# Tuning a minibinder against a bacterial toxin

The target is a bacterial toxin, or possibly one domain of it.

Target sequence: MRVVKETFGFDWDEGNREKPRSHGLTPEETEEAFFDENKVAFADWKHSAKEQRITLLGKTKKGRLLNITYMIRAKKIRIITARPINRKEVALYEKAA

Starting binder sequence: SEYKSYREEAKDLYNFMKSRGIKLSKSLDKLYKSFMSDDGDMSDNQFMILFFILLKEYEKHLQ

The predicted pose of the binder on its target:
Amino acid sequence: MRVVKETFGFDWDEGNREKPRSHGLTPEETEEAFFDENKVAFADWKHSAKEQRITLLGKTKKGRLLNITYMIRAKKIRIITARPINRKEVALYEKAA
Amino acid sequence: SEYKSYREEAKDLYNFMKSRGIKLSKSLDKLYKSFMSDDGDMSDNQFMILFFILLKEYEKHLQ
Repeated sequence: MRVVKETFGFDWDEGNREKPRSHGLTPEETEEAFFDENKVAFADWKHSAKEQRITLLGKTKKGRLLNITYMIRAKKIRIITARPINRKEVALYEKAA
Repeated sequence: SEYKSYREEAKDLYNFMKSRGIKLSKSLDKLYKSFMSDDGDMSDNQFMILFFILLKEYEKHLQ
């Protein structure tokens, strides 16, 4: 997984640690999606005036598909939002992978 | 600066491809139409993903 190889890991603090948990996701499950060999990522140029936001569609080890928005900050992956995908996003992942 | 939503970007790209005679697969065409007919809570993030899928399809025809 290229972005993980080029970073110093994940940036969790009090500001973002609970965001995955509001959707029933642990931080560990959220991180797993970055190792999905079939993951796809999309650079969001419309919301990236100061910091580039990227949306990732990727699977956990248990096969749960996630939609994750993140940025790179100080060479670490910082999760902005993470949630399970909805039904229409399954088709997006299948078409993109 | 232009503040076109990703929904509008996807629509414009789709219409452009159709005007050029570029055929989309039935599954992609159905997916596009399903997204554009949705009155629900589709976010611009989801339309961004659709836009990039359409763009990848267009790029295949440019080779």

All structures and outcomes here are computed with a structural model, so they are plausible predictions that no experiment has checked.

## 1. L28→M and L31→Y

Changing L28→M and L31→Y in the binder's second helix lowers predicted affinity. In the starting design, L31 rests against target A91 and L28 grazes target K95. The variant cannot be placed reliably on the target. Tyrosine may be too bulky beside A91, although either change could be responsible. The starting design remains the parent, the best design so far, on which the next step builds.

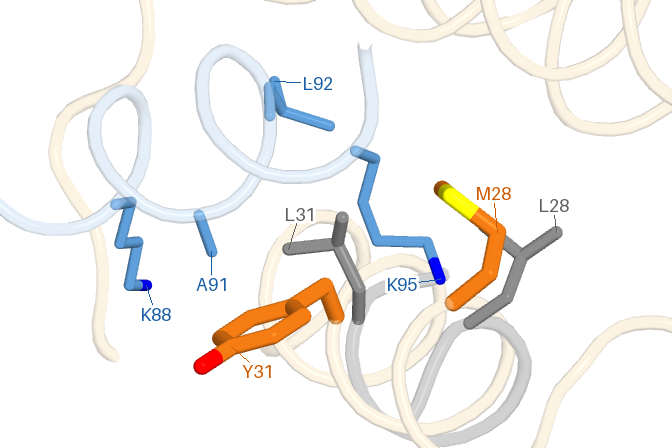
Binder changes L28→M and L31→Y, with old side chains in gray, new ones in orange, and target K88, A91, L92 and K95 in blue. These views use one predicted model apiece and draw its polar contacts as dashes; a bond that most other predictions lack is treated as absent in the text.

## 2. S34→D and F52→Q

With S34→D and F52→Q, the design is superior by the score and becomes the parent. Binder Q52 keeps the phenylalanine's packing against target F42, and its amide adds a hydrogen bond to the backbone of target A43. Binder D34 gives up the serine's hydrogen bonds to target K88, though its charge may suit that basic neighborhood. Elsewhere, binder L28 and L31 settle against target K95, while L50 eases off target L92.

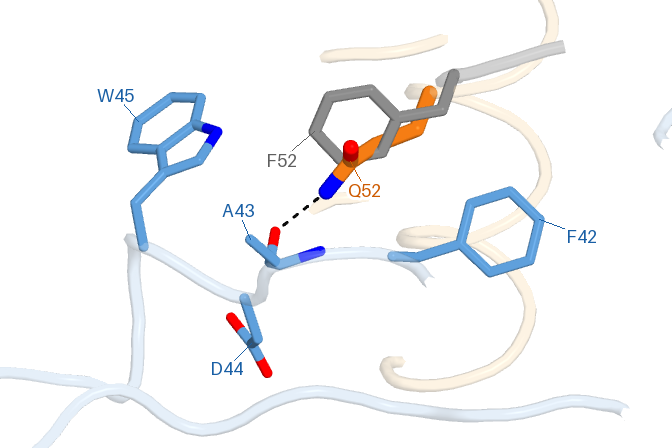
Binder F52→Q beside target F42, A43, D44 and W45.

## 3. K4→A, S37→L and K56→R

Together, K4→A, S37→L and K56→R are predicted to be harmless but no help, so the parent stays. Binder position 4 loses its backbone hydrogen bond to target K46, while R56 gains one to the backbone of target A41 and lies against F42. Binder position 37 has no lasting contact either way. The loss and the gain may cancel.

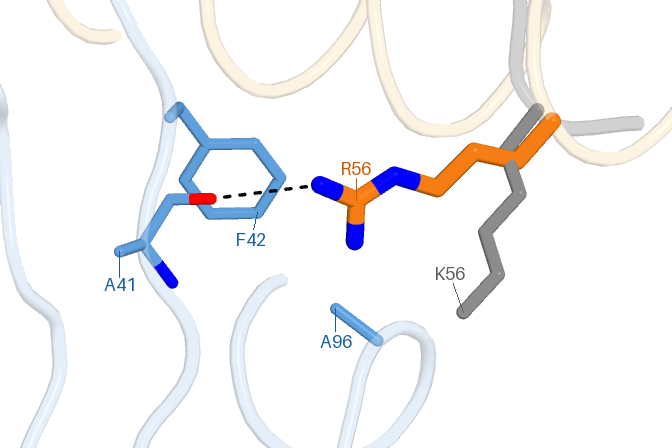
Binder K56→R with target A41, F42 and A96.

## 4. D44→L and L50→Y

Predicted affinity falls sharply with the binder changes D44→L and L50→Y, and both are dropped. In the parent, binder D44 has no stable partner on the target and L50 only brushes target L92. The variant has no dependable docked structure, and these sparse contacts do not explain so large a loss.

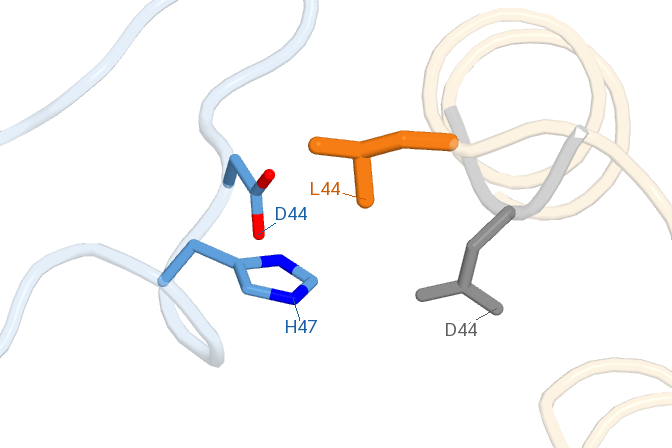
Binder D44→L, overlaid on the parent's pose, near the target's own D44 and H47.

## 5. Y6→L, M42→E and I49→Y

The combination Y6→L, M42→E and I49→Y is far inferior by the score and is set aside. In the parent, binder Y6 hydrogen-bonds to target D44 and the K46 backbone, M42 leans on target K88, and I49 sits among target F42, L57 and L92. The variant's placement is uncertain. Losing the hydroxyl at position 6 and crowding the hydrophobic patch at 49 are both plausible causes.

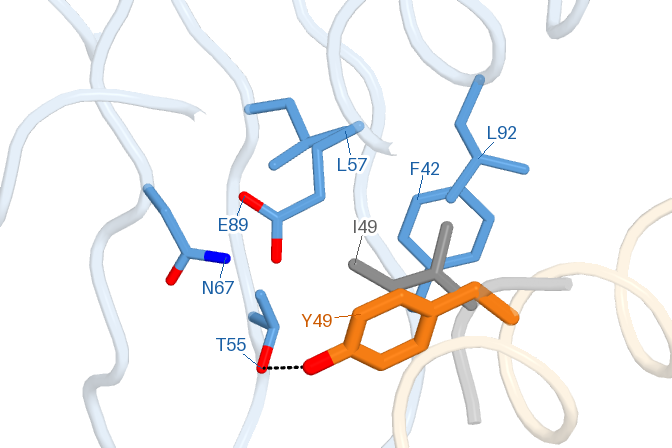
Binder I49→Y among target F42, T55, L57, N67, E89 and L92.

## 6. S37→Y and I49→R

Pairing S37→Y with I49→R is predicted to be very harmful, and the parent stands. No trustworthy complex emerges. Since binder S37 makes no regular target contact, suspicion falls mainly on position 49. Arginine there would bring a charge into the patch formed by target F42, L57 and L92, and stripping water from a charge is costly.

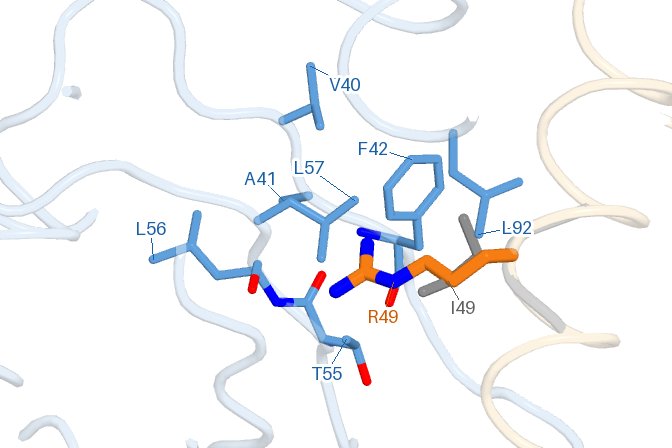
Binder I49→R, overlaid on the parent's pose, with target residues including F42, T55, L57 and L92.

## 7. Y3→L and L28→E

After Y3→L and L28→E, predicted affinity falls steeply, so neither is kept. Binder Y3 has no consistent contact in the parent, whereas L28 lies against target K95. Glutamate might seem a natural partner for lysine, yet the variant finds no convincing position. Leucine may be needed to cover the lysine's hydrocarbon stem or to support the binder's own fold.

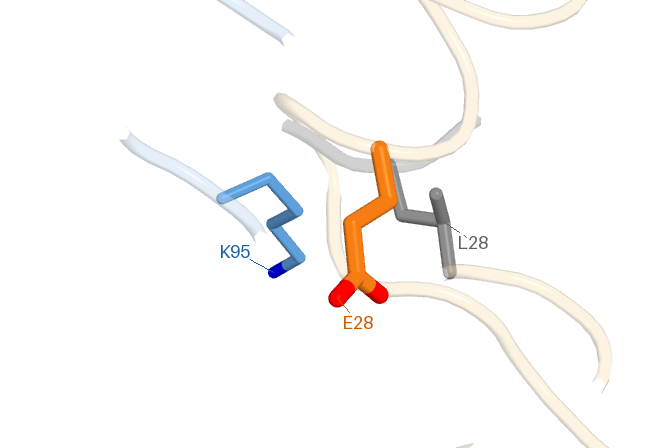
Binder L28→E, overlaid on the parent's pose, beside target K95.

## 8. Y6→W and L50→A

The variant with Y6→W and L50→A is much inferior by the score and is discarded. Its binding mode is unresolved. Tryptophan is aromatic but lacks the hydroxyl that binder Y6 can offer the target loop around D44 and K46. Alanine at 50 removes little direct contact with target L92, though it could loosen the binder's helices.

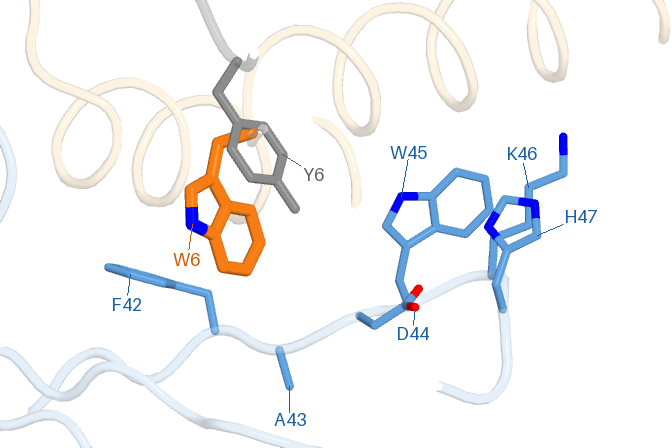
Binder Y6→W against target residues F42 through H47.

## 9. Y6→K and F35→Y

Making Y6→K and F35→Y is predicted to be harmful, and the parent is retained. Binder K6 merely skims target W45, losing the tyrosine's hold on D44 and K46. Binder K4 and E9 also lose their bonds to target K46. Binder Y35 preserves packing on target K88 and L92 and adds a hydrogen bond to the K88 backbone, so position 6 is the likelier culprit.

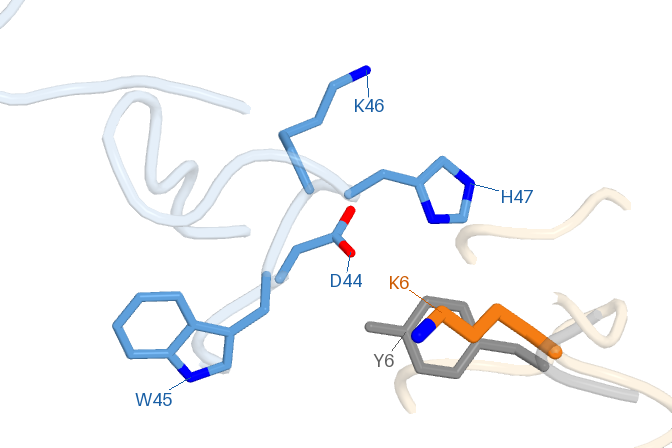
Binder Y6→K with target D44, W45, K46 and H47.

## 10. L31→F, D34→A and N45→M

With L31→F, D34→A and N45→M, predicted affinity falls a long way, and the set is rejected. In the parent, binder L31 fits against target A91, L92 and K95, D34 lightly touches target K88, and N45 hydrogen-bonds to target T55 and N67. The variant cannot be docked with confidence. Methionine cannot reproduce the amide's bonds and phenylalanine may crowd its site, but these effects are not separated.

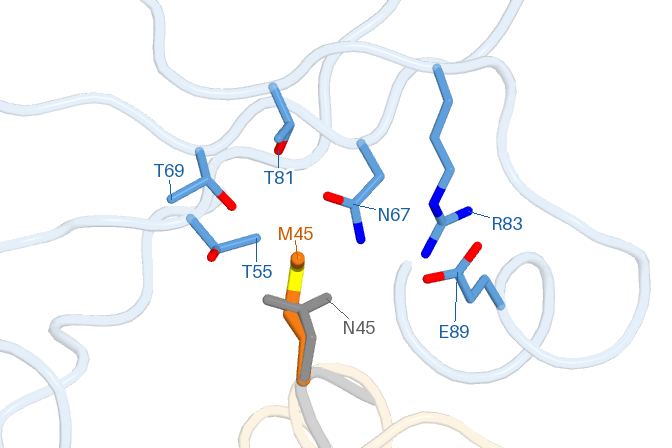
Binder N45→M, overlaid on the parent's pose, with target residues including T55, N67, T69 and R83.

## 11. L31→I, D39→E and I49→M

The changes L31→I, D39→E and I49→M are predicted to be helpful as a set, and all enter the parent. Binder M49 retains the contacts with target F42, L57 and L92 and also reaches T55 and E89. A flexible nonpolar chain may fill this site in a way that tyrosine and arginine cannot. Binder I31 holds target A91 and K95 but releases L92, and E39 just reaches target K88.

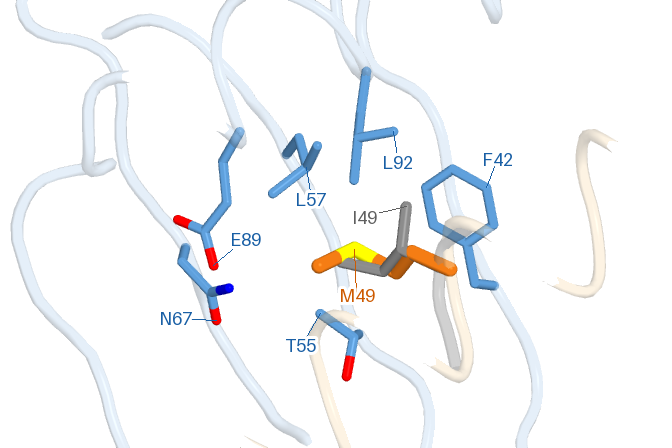
Binder I49→M among target F42, T55, L57, N67, E89 and L92.

## 12. S5→D, D34→S and F35→V

Combining S5→D, D34→S and F35→V gives a design inferior by the score, which is not kept. Binder V35 loses the ring's packing on target K88 and L92, presumably because it is too short. Serine at 34 removes a salt bridge that this parent makes with target R87. Binder position 5 loses its light touch on target K46, and E9 its salt bridge there. A new hydrogen bond from binder Y6 to the target W45 backbone apparently cannot compensate.

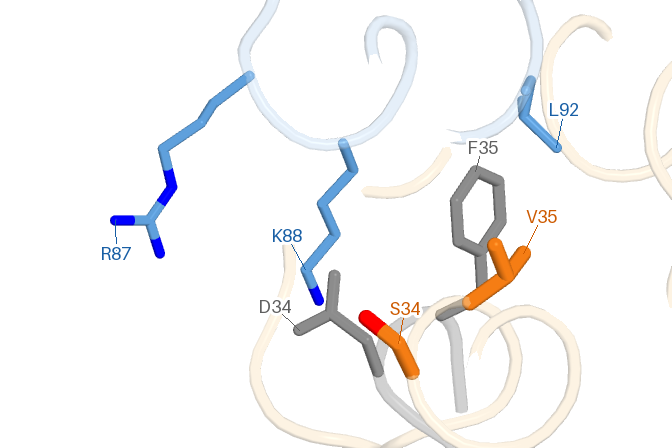
Binder D34→S and F35→V with target R87, K88 and L92.

## 13. E2→P and Q46→T

Predicted affinity rises with E2→P and Q46→T, and both are carried forward. Binder T46 touches and hydrogen-bonds to target E89, just as glutamine does, while P2 loses a marginal contact with target K46. The contacts offer no clear reason for the gain.

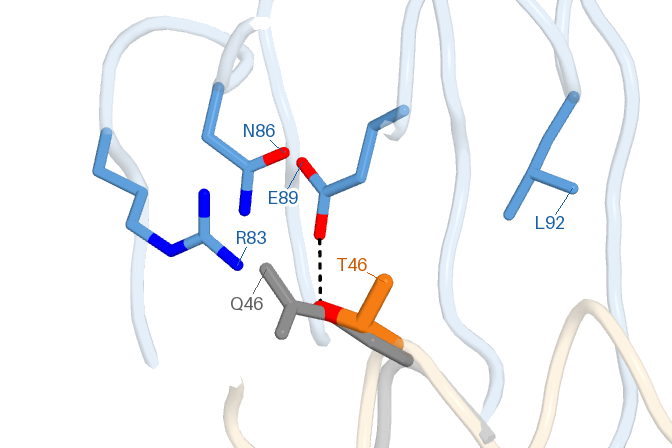
Binder Q46→T with target R83, N86, E89 and L92.

## 14. E9→D, D38→L and M48→V

The trio E9→D, D38→L and M48→V is predicted to be severely harmful, leaving the parent in place. In that parent, binder D38 forms a salt bridge with target K88, M48 lies against target F42 and D44, and E9 only grazes target K46. No reliable arrangement is found for the variant. Leucine cannot form the salt bridge, and valine is shorter and less suited to a helix than methionine, so several losses may add up.

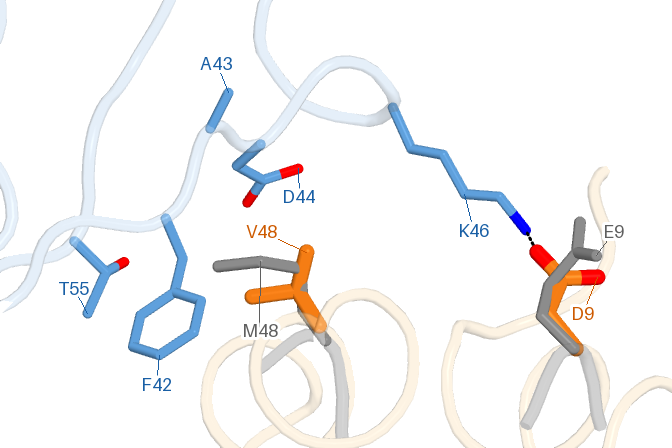
Binder M48→V and E9→D with target F42, A43, D44, K46 and T55.

## 15. Y6→R and Q52→L

A design carrying Y6→R and Q52→L is inferior by the score and goes no further. Binder R6 forms a salt bridge with target D44, but loses the hydrogen bonds to the W45 and K46 backbone and puts a positive charge near that lysine. Binder L52 contacts target F42 and W45 but gives up the bond to A43, and binder I53 leaves target A96. The lost hydrogen bonds and the repulsion may outweigh the new contacts.

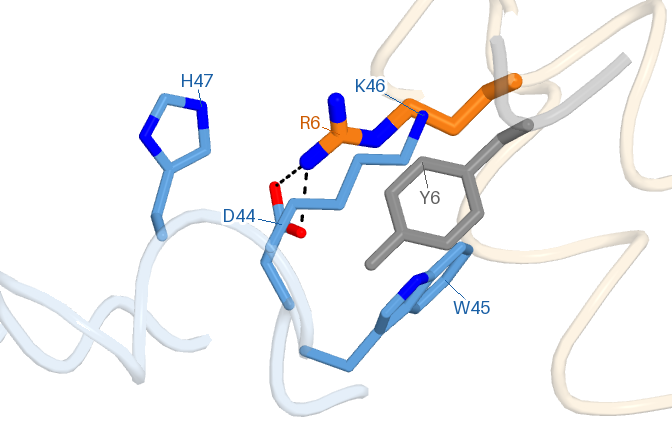
Binder Y6→R beside target D44, W45, K46 and H47.

## 16. S5→G and Y6→M

Under S5→G and Y6→M, predicted affinity falls, and the parent is unchanged. Binder M6 keeps only the packing on target K46, and G5 has no lasting contact. Binder K4 loses its hydrogen bond to target K46, and I53 its contact with target A96. In exchange, binder D44 pairs with target K46 and binder Q52 meets target A43. This again suggests that position 6 needs hydrogen bonding as well as bulk.

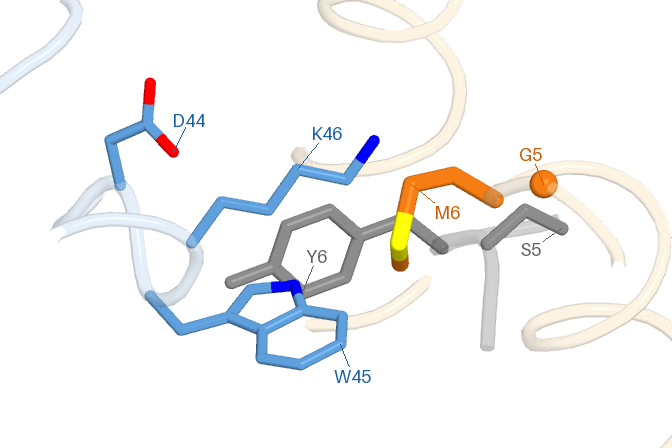
Binder Y6→M and S5→G with target D44, W45 and K46.

## 17. S25→D and D41→N

Introducing S25→D and D41→N is predicted to be helpful, and the variant becomes the parent. At binder position 25, a hydrogen bond to target K95 becomes a salt bridge, as a carboxylate now faces the lysine's amine. This is the likelier source of the gain, since binder position 41 has no steady partner before or after, but neither change is tested alone.

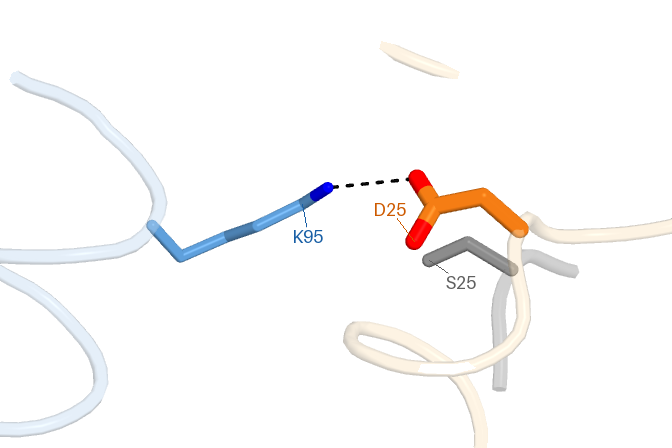
Binder S25→D beside target K95.

## 18. K4→D, K26→S and M42→V

With K4→D, K26→S and M42→V, the variant is superior by the score, and all three are kept. Binder V42 rests on target K88 as methionine does, and position 26 stays out of steady contact. The backbone hydrogen bond to target K46 passes from binder position 4 to Y3. Binder D34 regains its salt bridge with target R87, and L50 its packing on target L92. Removing two lysines may also suit this lysine-rich face of the target.

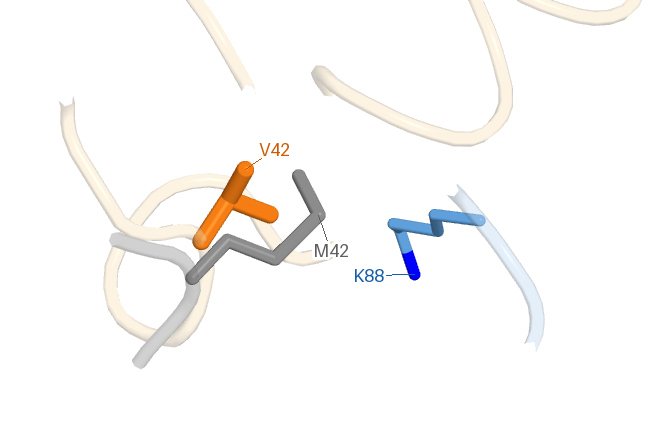
Binder M42→V beside target K88.

## 19. E9→Q and N45→L

Predicted affinity falls with E9→Q and N45→L, so neither is adopted. Neutral binder Q9 loses the salt bridge to target K46 and hardly reaches it. Binder L45 touches target T55 but cannot make the asparagine's hydrogen bonds to T55 and N67. Binder Y3 also loses its bond to target K46, and M48 its packing on target D44. Both changes remove a polar pairing, and either could explain the result.

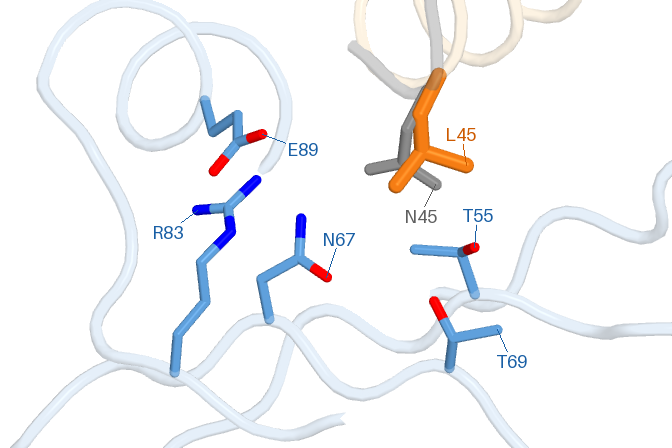
Binder N45→L with target T55, N67, T69, R83 and E89.

## What this target wants from a binder

The best design comes from step 18. It is far superior to the start by the score, and its interface is predicted with confidence.

Final binder sequence: SPYDSYREEAKDLYNFMKSRGIKLDSSLDKIYKDFMSDEGNVSDNTFMMLFQILLKEYEKHLQ

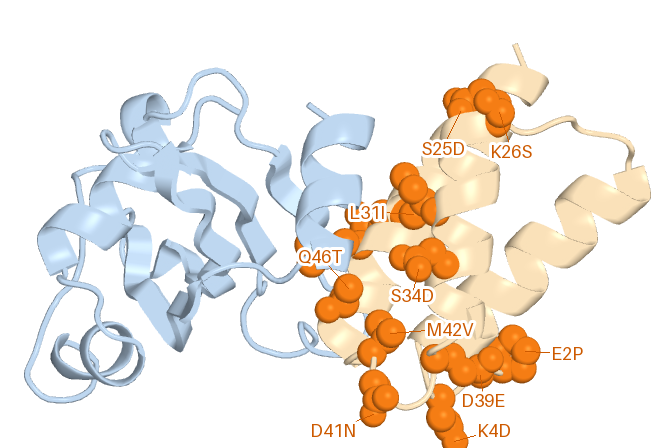
The final complex, with the target in pale blue, the binder in pale orange, and side chains that differ from the start as orange spheres.

The predictions favor a nonpolar center over target F42, L57 and L92. Binder M49 spans this patch, flanked by M48, L50 and I53. An aromatic ring at binder position 35 covers target K88 and L92, and leucine or isoleucine at 31 meets target A91 and K95.

Around that center, they favor well-matched hydrogen bonds. Binder Y6 grips the target loop from D44 to K46, and every variant that replaces it fares worse. Binder N45 pairs with target T55 and N67, T46 with target E89, and Q52 with the backbone of target A43. At the rim, acidic side chains suit the target's basic ones: binder E9 faces K46, D25 faces K95, D34 faces R87 and K88, and D38 faces K88.

The predictions argue against tyrosine or arginine at binder position 49, aromatic rings at 31, a small side chain at 35, a nonpolar one at 45, and replacing Y6 or L28. Because every step combines changes, each of these preferences is an inference from contacts and outcomes taken together.